Side-chain replacements in a minibinder against thioredoxin domain-containing protein 17

The target is thioredoxin domain-containing protein 17 from Penaeus shrimp. The site lies toward its C-terminus, where helices, a short strand and loops present both hydrophobic and charged side chains.

Target sequence: MVQKIAVEGFDAFVEAVEPFKASGKPVFVLFSGSKTSGGVSWCPDCVTAEPVVKGAVDKAAPEDAVFIYVGVGGRDFWKDPNCVFRTDARTKLKSVPTLMKYGTAQRLEEEQCAKADMVEMLFEDA

Starting binder, 76 residues: DEEEKAVKELKKKIKKLWEEISEDKIDEKEFNKIMKEMQEEVVDNKALSRKIKKKMIRKLWSLKELFEEKQKKKKQ

In silico complex, binder last:
């Protein structure tokens, strides 16, 4: 079973990836619009992508992989062009959802994250 | 056959994009647009087997690595 971690915000994301930087383990991160009080992301594309990505990870990713779910914050925070998830060199997000192989250029964005074949191919290329 | 023809056409597009990266003739916005379009073309191409789709997607990710390495060197 792939190790799974869920965090909220950029600082928690940094702390979550830190133990694995030198491990050699594949680290996959799904960045999603944070969940509102109703338990559902404010981001419709993220709502669609989440079950596809979560359903694919145990099927397609290596057993030693780490999967990290990151809530990027509320809609207003994310829409700010100076949002740290958009500007920091480790993320440089353009959209949510984004599924990435951390530390590489390999990522899927928006509706791509809901295409099971693409998601599986990203996980398998570890 | 149809798969072989589709692969040939995709390889031509990949080579052209590689040349534009190498010659520094493509900016980040245009590169990201073309990359997304080509990824979708590969995945949605009914002529391609899943094995071939994986090969083509890996080639596209390699181009993205190359582009990002070129951008880093420009900032140094």
């Amino acid at each position: 079973m792939v190790q799974k971690i869920a965090v909220e915000g950029f600082d928690a994301f940094v702390e979550a990836v830190e133990p694995f930087k030198a491990s050699g383990k594949p680290v996959f991160v799904l960045f999603s619009g944070s969940k509102t009080s109703g338990g559902v992301s404010w981001c419709p594309d993220c709502v669609t992508a989440e079950p596809v990505v979560k359903g694919a990870v145990d099927k397609a990713a290596p057993e030693d992989a780490v999967f990290i779910y990151v809530g990027v914050g509320g809609r207003d925070f994310w829409k700010d062009p100076n949002c740290v998830f958009r500007t920091d060199a480790r993320t440089k997000l353009k959209s949510v959802p984004t599924l990435m192989k951390y530390g590489t250029a390999q990522r899927l964005e928006e509706e791509q994250c809901a295409k099971a074949d693409m998601v599986e191919m990203l996980f398998e290329d570890a | 056959d149809e798969e072989e023809k589709a692969v040939k056409e995709l390889k031509k597009k990949i080579k052209k994009l590689w040349e534009e990266i190498s010659e520094d003739k493509i900016d980040e916005k245009e590169f990201n647009k073309i990359m997304k379009e080509m990824q979708e073309e590969v995945v949605d191409n009914k002529a391609l087997s899943r094995k071939i789709k994986k090969k083509m997607i890996r080639k596209l990710w390699s181009l993205k690595e190359l582009f990002e390495e070129k951008q880093k060197k420009k900032k140094q």

The binder meets the site with helices 2 and 3. Residues numbered 92 and above belong to the target, and all others named here to the binder. Every complex is modeled and every binding outcome predicted, not measured. Each design is made from, and compared with, the best design so far.

The first design makes the replacements E28D, R50M and E68D, and predicted affinity falls. Arg50 in helix 3 forms salt bridges with target Glu120 and Glu124, whereas neutral methionine only packs against Asp117. The shorter aspartates give up a salt bridge to Lys94 at position 28 and contact with Ala105 at 68. The starting binder is kept.

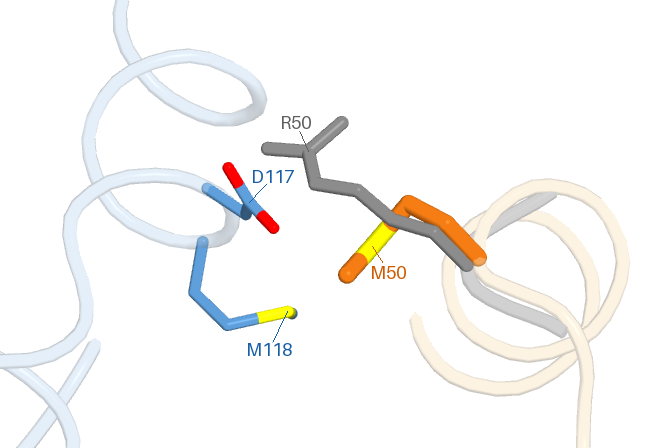
R50M near target Asp117 and Met118, with the old binder laid onto the new pose (old side chain gray, new orange, target residues blue). Only one of the repeated predictions is pictured each time, with dashes for its possible hydrogen bonds; the text follows the consensus of the predictions, so the two can differ.

With R58F, E65Q and K75D, all in helix 3, predicted affinity rises sharply. Arg58 only grazes target Asp125, but phenylalanine packs against Gln106, Asp125 and Ala126, suggesting that this spot suits a broad, flat ring. Gln65 preserves the hydrogen bond to the Ala105 backbone, and Asp75 removes a positive charge near Lys92. Binder Lys54 also gains a hydrogen bond to the Asp125 backbone. All three replacements are carried forward.

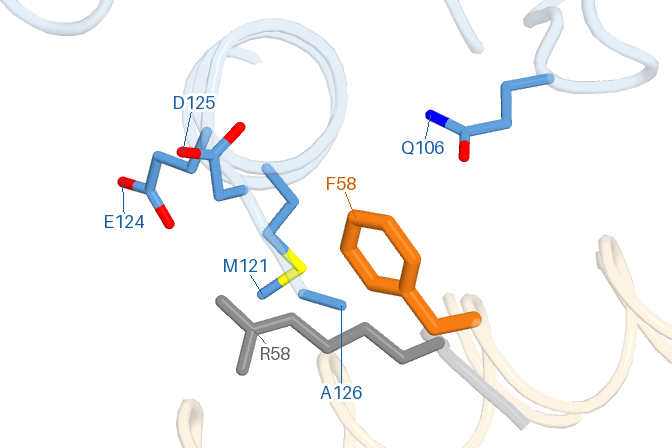
R58F beside target Gln106, Asp125 and Ala126.

The effect predicted for N32E, F58N and Q65V is strongly negative. Glu32 in helix 2 adds a salt bridge to target Lys94, but the small Asn58 scarcely reaches Ala126, and valine's side chain cannot hydrogen-bond to Ala105. These losses probably outweigh the new charge pair.

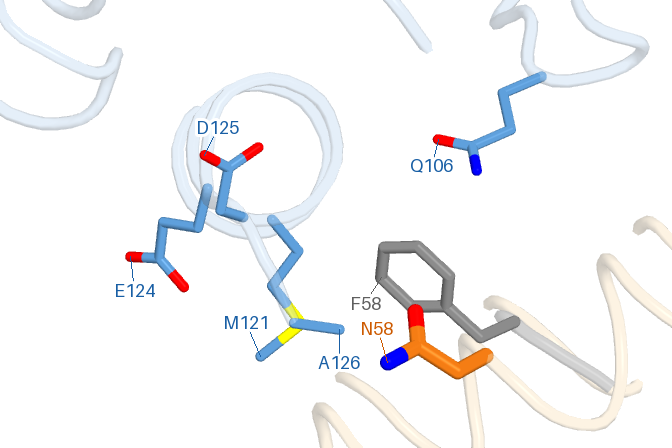
F58N beside target Gln106, Asp125 and Ala126.

A design with V43L, K54Q and K64F is much less likely to bind, by the model. Leu43 adds contact with target Lys115, and Phe64 still lies against Ala105. Gln54, however, trades the salt bridge with Glu124 for a hydrogen bond and loses Asp125 and Ala126. This acidic end of the target may need lysine's charge and reach.

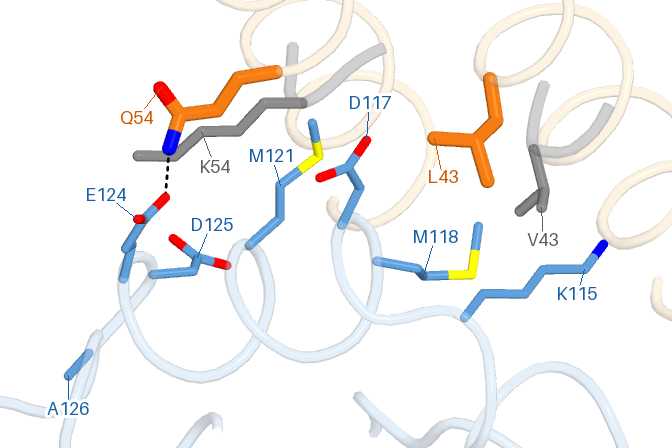
K54Q and V43L with target Lys115, Met118, Met121 and Glu124.

Pairing F58K with W61F lowers predicted affinity greatly. Phe61 keeps the tryptophan's contacts with target Gln106 and Leu122, but Lys58 hardly meets Asp125, and binder Lys54 loses its hold on Asp125 and Ala126. A complementary charge appears to be a poor substitute for the ring at 58.

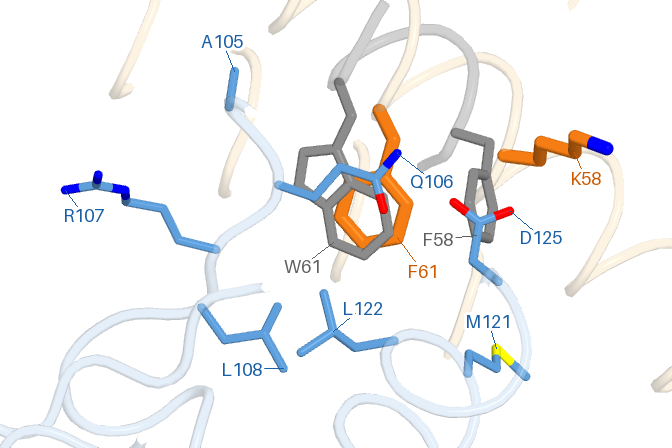
W61F and F58K with target Gln106, Leu122 and Asp125.

Predicted affinity also drops steeply with N32Q, I57Q and E68D. Asn32 had rested on target Lys94, while Ile57 lightly met Met118 and Met121, and Glu68 brushed Ala105. The binder now sits differently, and none of the new residues holds a contact. Polar glutamine may be ill suited to the methionines.

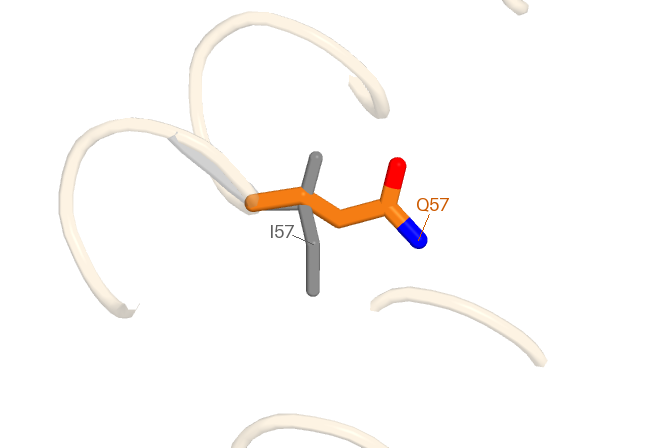
I57Q, with the old binder laid onto the new pose and no target residue close enough to draw.

For Q39E, V43M and R50I, the predicted effect is heavily negative. The pose shifts, and all three positions leave the target, so Val43's packing on Met118 and Arg50's salt bridges are gone. Isoleucine cannot pair with glutamates, although the shift obscures which replacement matters most.

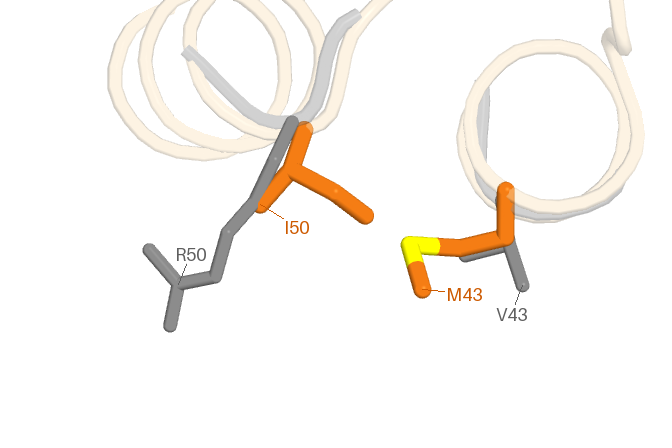
R50I and V43M, with the old binder laid onto the new pose and no target residue in range.

N32V, E40M and R50L make the binder far less likely to bind, by the model. Replacing Glu40 in helix 2 removes a negative charge near target Glu111, but Arg50's charge goes too. The model settles on no reliable pose, so the new contacts cannot be interpreted.

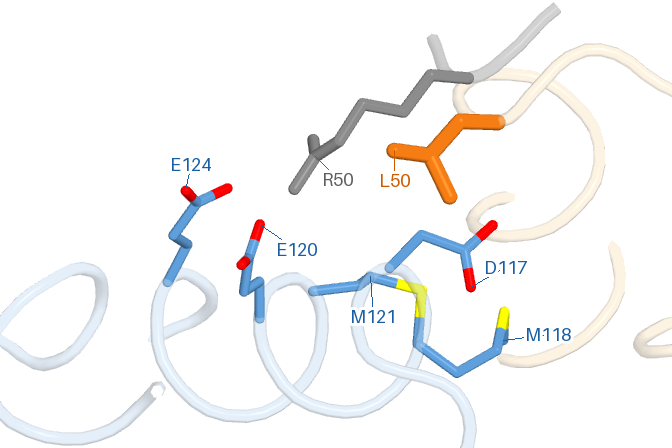
R50L with target Glu120, Met121 and Glu124.

The combination N32D, Q39E and R50K brings a large fall in predicted affinity. Lysine retains the charge at 50, yet the binder moves and none of these positions keeps a contact. Arginine's broad guanidinium group may bridge the glutamates better, or the two added acids may disfavor this largely acidic site.

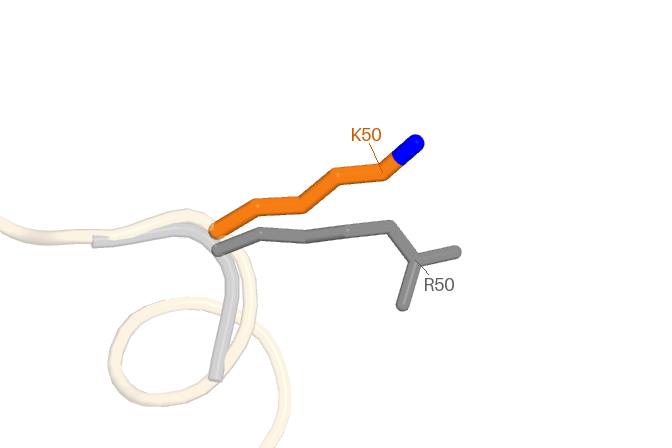
R50K, with the old binder laid onto the new pose and no target residue nearby.

With V43F and M56L, predicted affinity rises. Val43 in helix 2 packs only on target Met118, while the larger phenylalanine also covers Lys115 and Asp117. Position 56 in helix 3 makes no lasting contact before or after, so the ring is the likelier cause, though it is not tested alone. This becomes the best design so far.

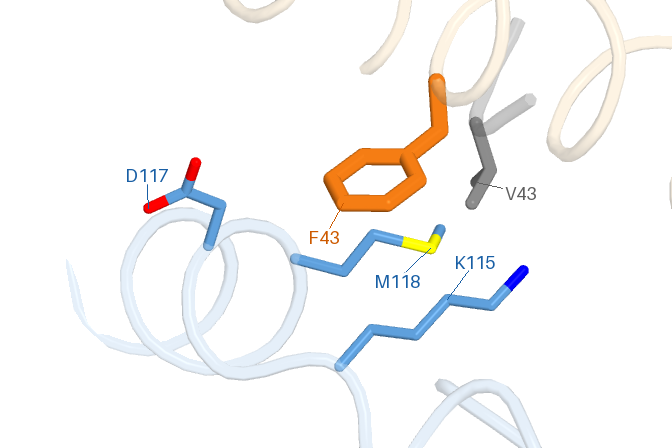
V43F with target Lys115, Asp117 and Met118.

I57M, K64A and E68I leave predicted affinity essentially unchanged. Met57 packs more fully on target Met118, and Ile68 on Ala105. Ala64 removes a positive charge near Arg107 but sacrifices lysine's packing and hydrogen bond at Ala105. Gains and losses may cancel, and the replacements are not kept.

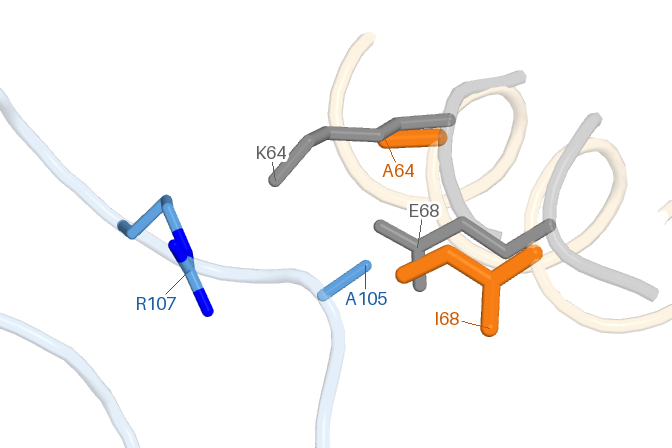
K64A and E68I beside target Ala105 and Arg107.

By the model, a design carrying Q39H, I57Q and K64R is much less likely to bind. The binder is displaced, losing the hydrogen bonds from position 39 to target Gln112 and from 64 to Ala105. Both designs containing Gln57 change pose, which hints that this position should stay nonpolar.

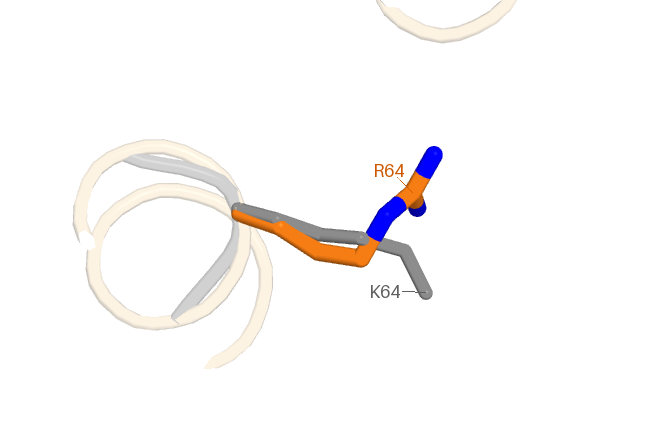
K64R, with the old binder laid onto the new pose and no target residue close enough to show.

K36S, R50D and E68D have a large negative predicted effect. Lys36 in helix 2 had formed salt bridges with target Glu110 and Glu111. Serine cannot, and Asp50 would face Glu120 and Glu124 with a like charge. The pose changes, and all three positions lose contact.

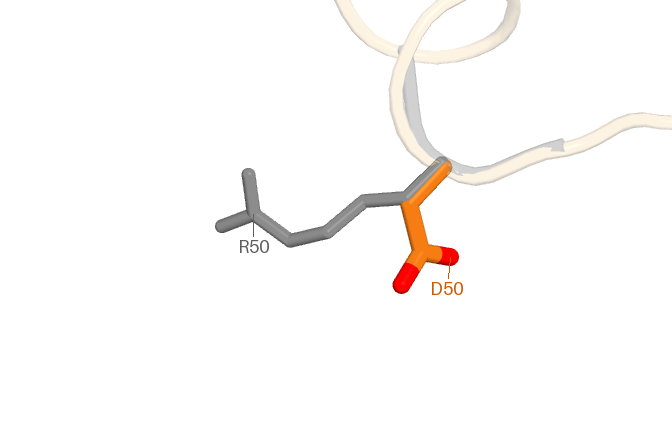
R50D, with the old binder laid onto the new pose and no target residue within reach.

Predicted affinity falls a long way with K36D, Q39D and R50Q. Here the charge is reversed at 36 and neutralized at 50, and the relocated binder makes no stable contact through any of the three. Again, the target's glutamates seem to need positive partners.

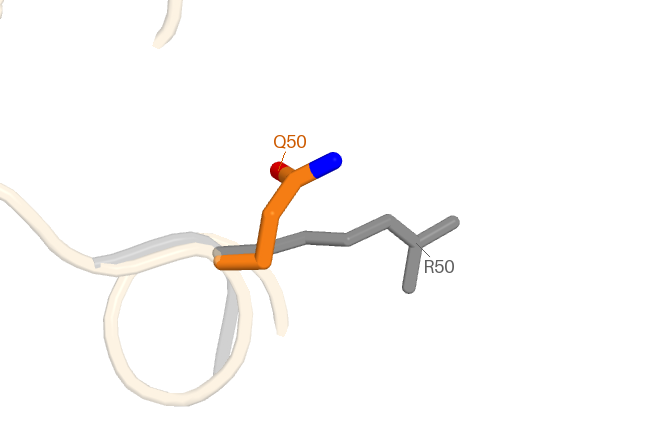
R50Q, with the old binder laid onto the new pose and no target residue near enough to draw.

The replacements K54S, F58R and Q65L leave the binder far less likely to bind, by the model, and no trustworthy pose emerges. Together they remove the side chains that engage target Glu124, Asp125, Ala126 and Ala105, plausibly loosening much of helix 3.

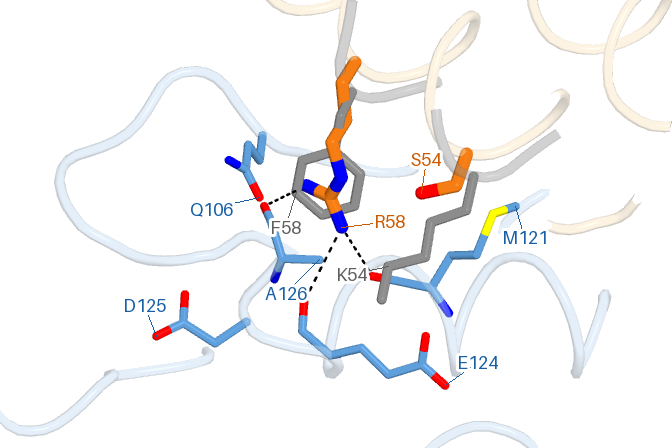
F58R and K54S with target Gln106, Glu124, Asp125 and Ala126.

With K36L and F58R, the predicted effect is strongly negative. Leu36 packs on target Gln112 but forfeits the salt bridges to Glu110 and Glu111. Arg58 merely skims Asp125, as it does in the starting binder. Every design that gives up Phe58 fares much worse, though each carries other changes.

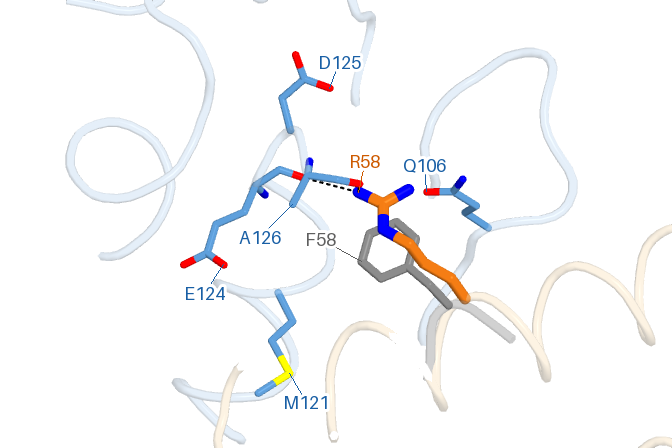
F58R beside target Gln106, Asp125 and Ala126.

Q39L, I57M and K64A raise predicted affinity. Leu39 exchanges a hydrogen bond to target Gln112 for light contact with Arg107, Gln112 and Met118, while binder Glu40 takes over bonding to Gln112. Met57 packs on both Met118 and Met121, Phe43 now reaches Met121, and Ala64 again only brushes Ala105. Since I57M and K64A gave no gain alongside E68I, Leu39 may help complete a nonpolar cluster, but the two designs also differ at 68. All three replacements are kept.

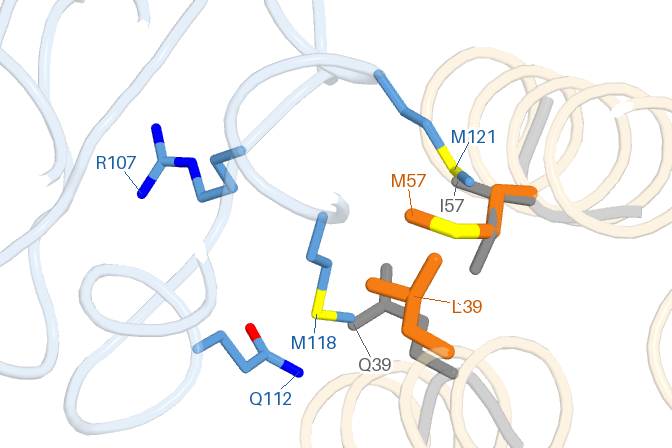
Q39L and I57M with target Arg107, Gln112, Met118 and Met121.

This is the best design overall, with a confidently modeled interface and much higher predicted affinity than the start. It carries Q39L, V43F, M56L, I57M, R58F, K64A, E65Q and K75D.

Final binder: DEEEKAVKELKKKIKKLWEEISEDKIDEKEFNKIMKEMLEEVFDNKALSRKIKKKLMFKLWSLAQLFEEKQKKKDQ

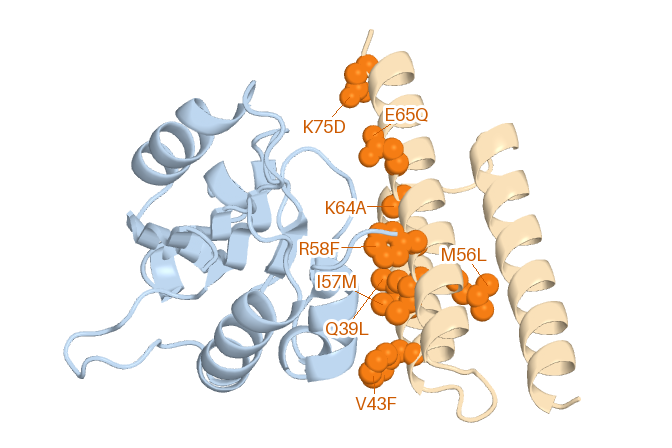
The final complex, with the target pale blue, the binder pale orange and side chains that differ from the start as orange spheres.

For this target, the predictions favor a nonpolar center bordered by complementary charges. Binder Phe43 and Met57 cover target Met118 and Met121, with Leu39 alongside. Phe58 lies against Gln106, Asp125 and Ala126, and Trp61 against Gln106, Leu108 and Leu122. Around them, long positive side chains meet the target's acids: Lys36 at Glu110 and Glu111, Arg50 at Asp117 and Glu124, and Lys54 at Glu124. Gln65 supplies a hydrogen bond to the Ala105 backbone.

Because replacements were tested in groups, the preferences at single positions remain inferences. The predictions argue against losing the positive charge at 36 or 54, replacing Arg50 even with lysine, placing an acid at 39 or glutamine at 57, and exchanging the ring at 58 for a polar or charged side chain.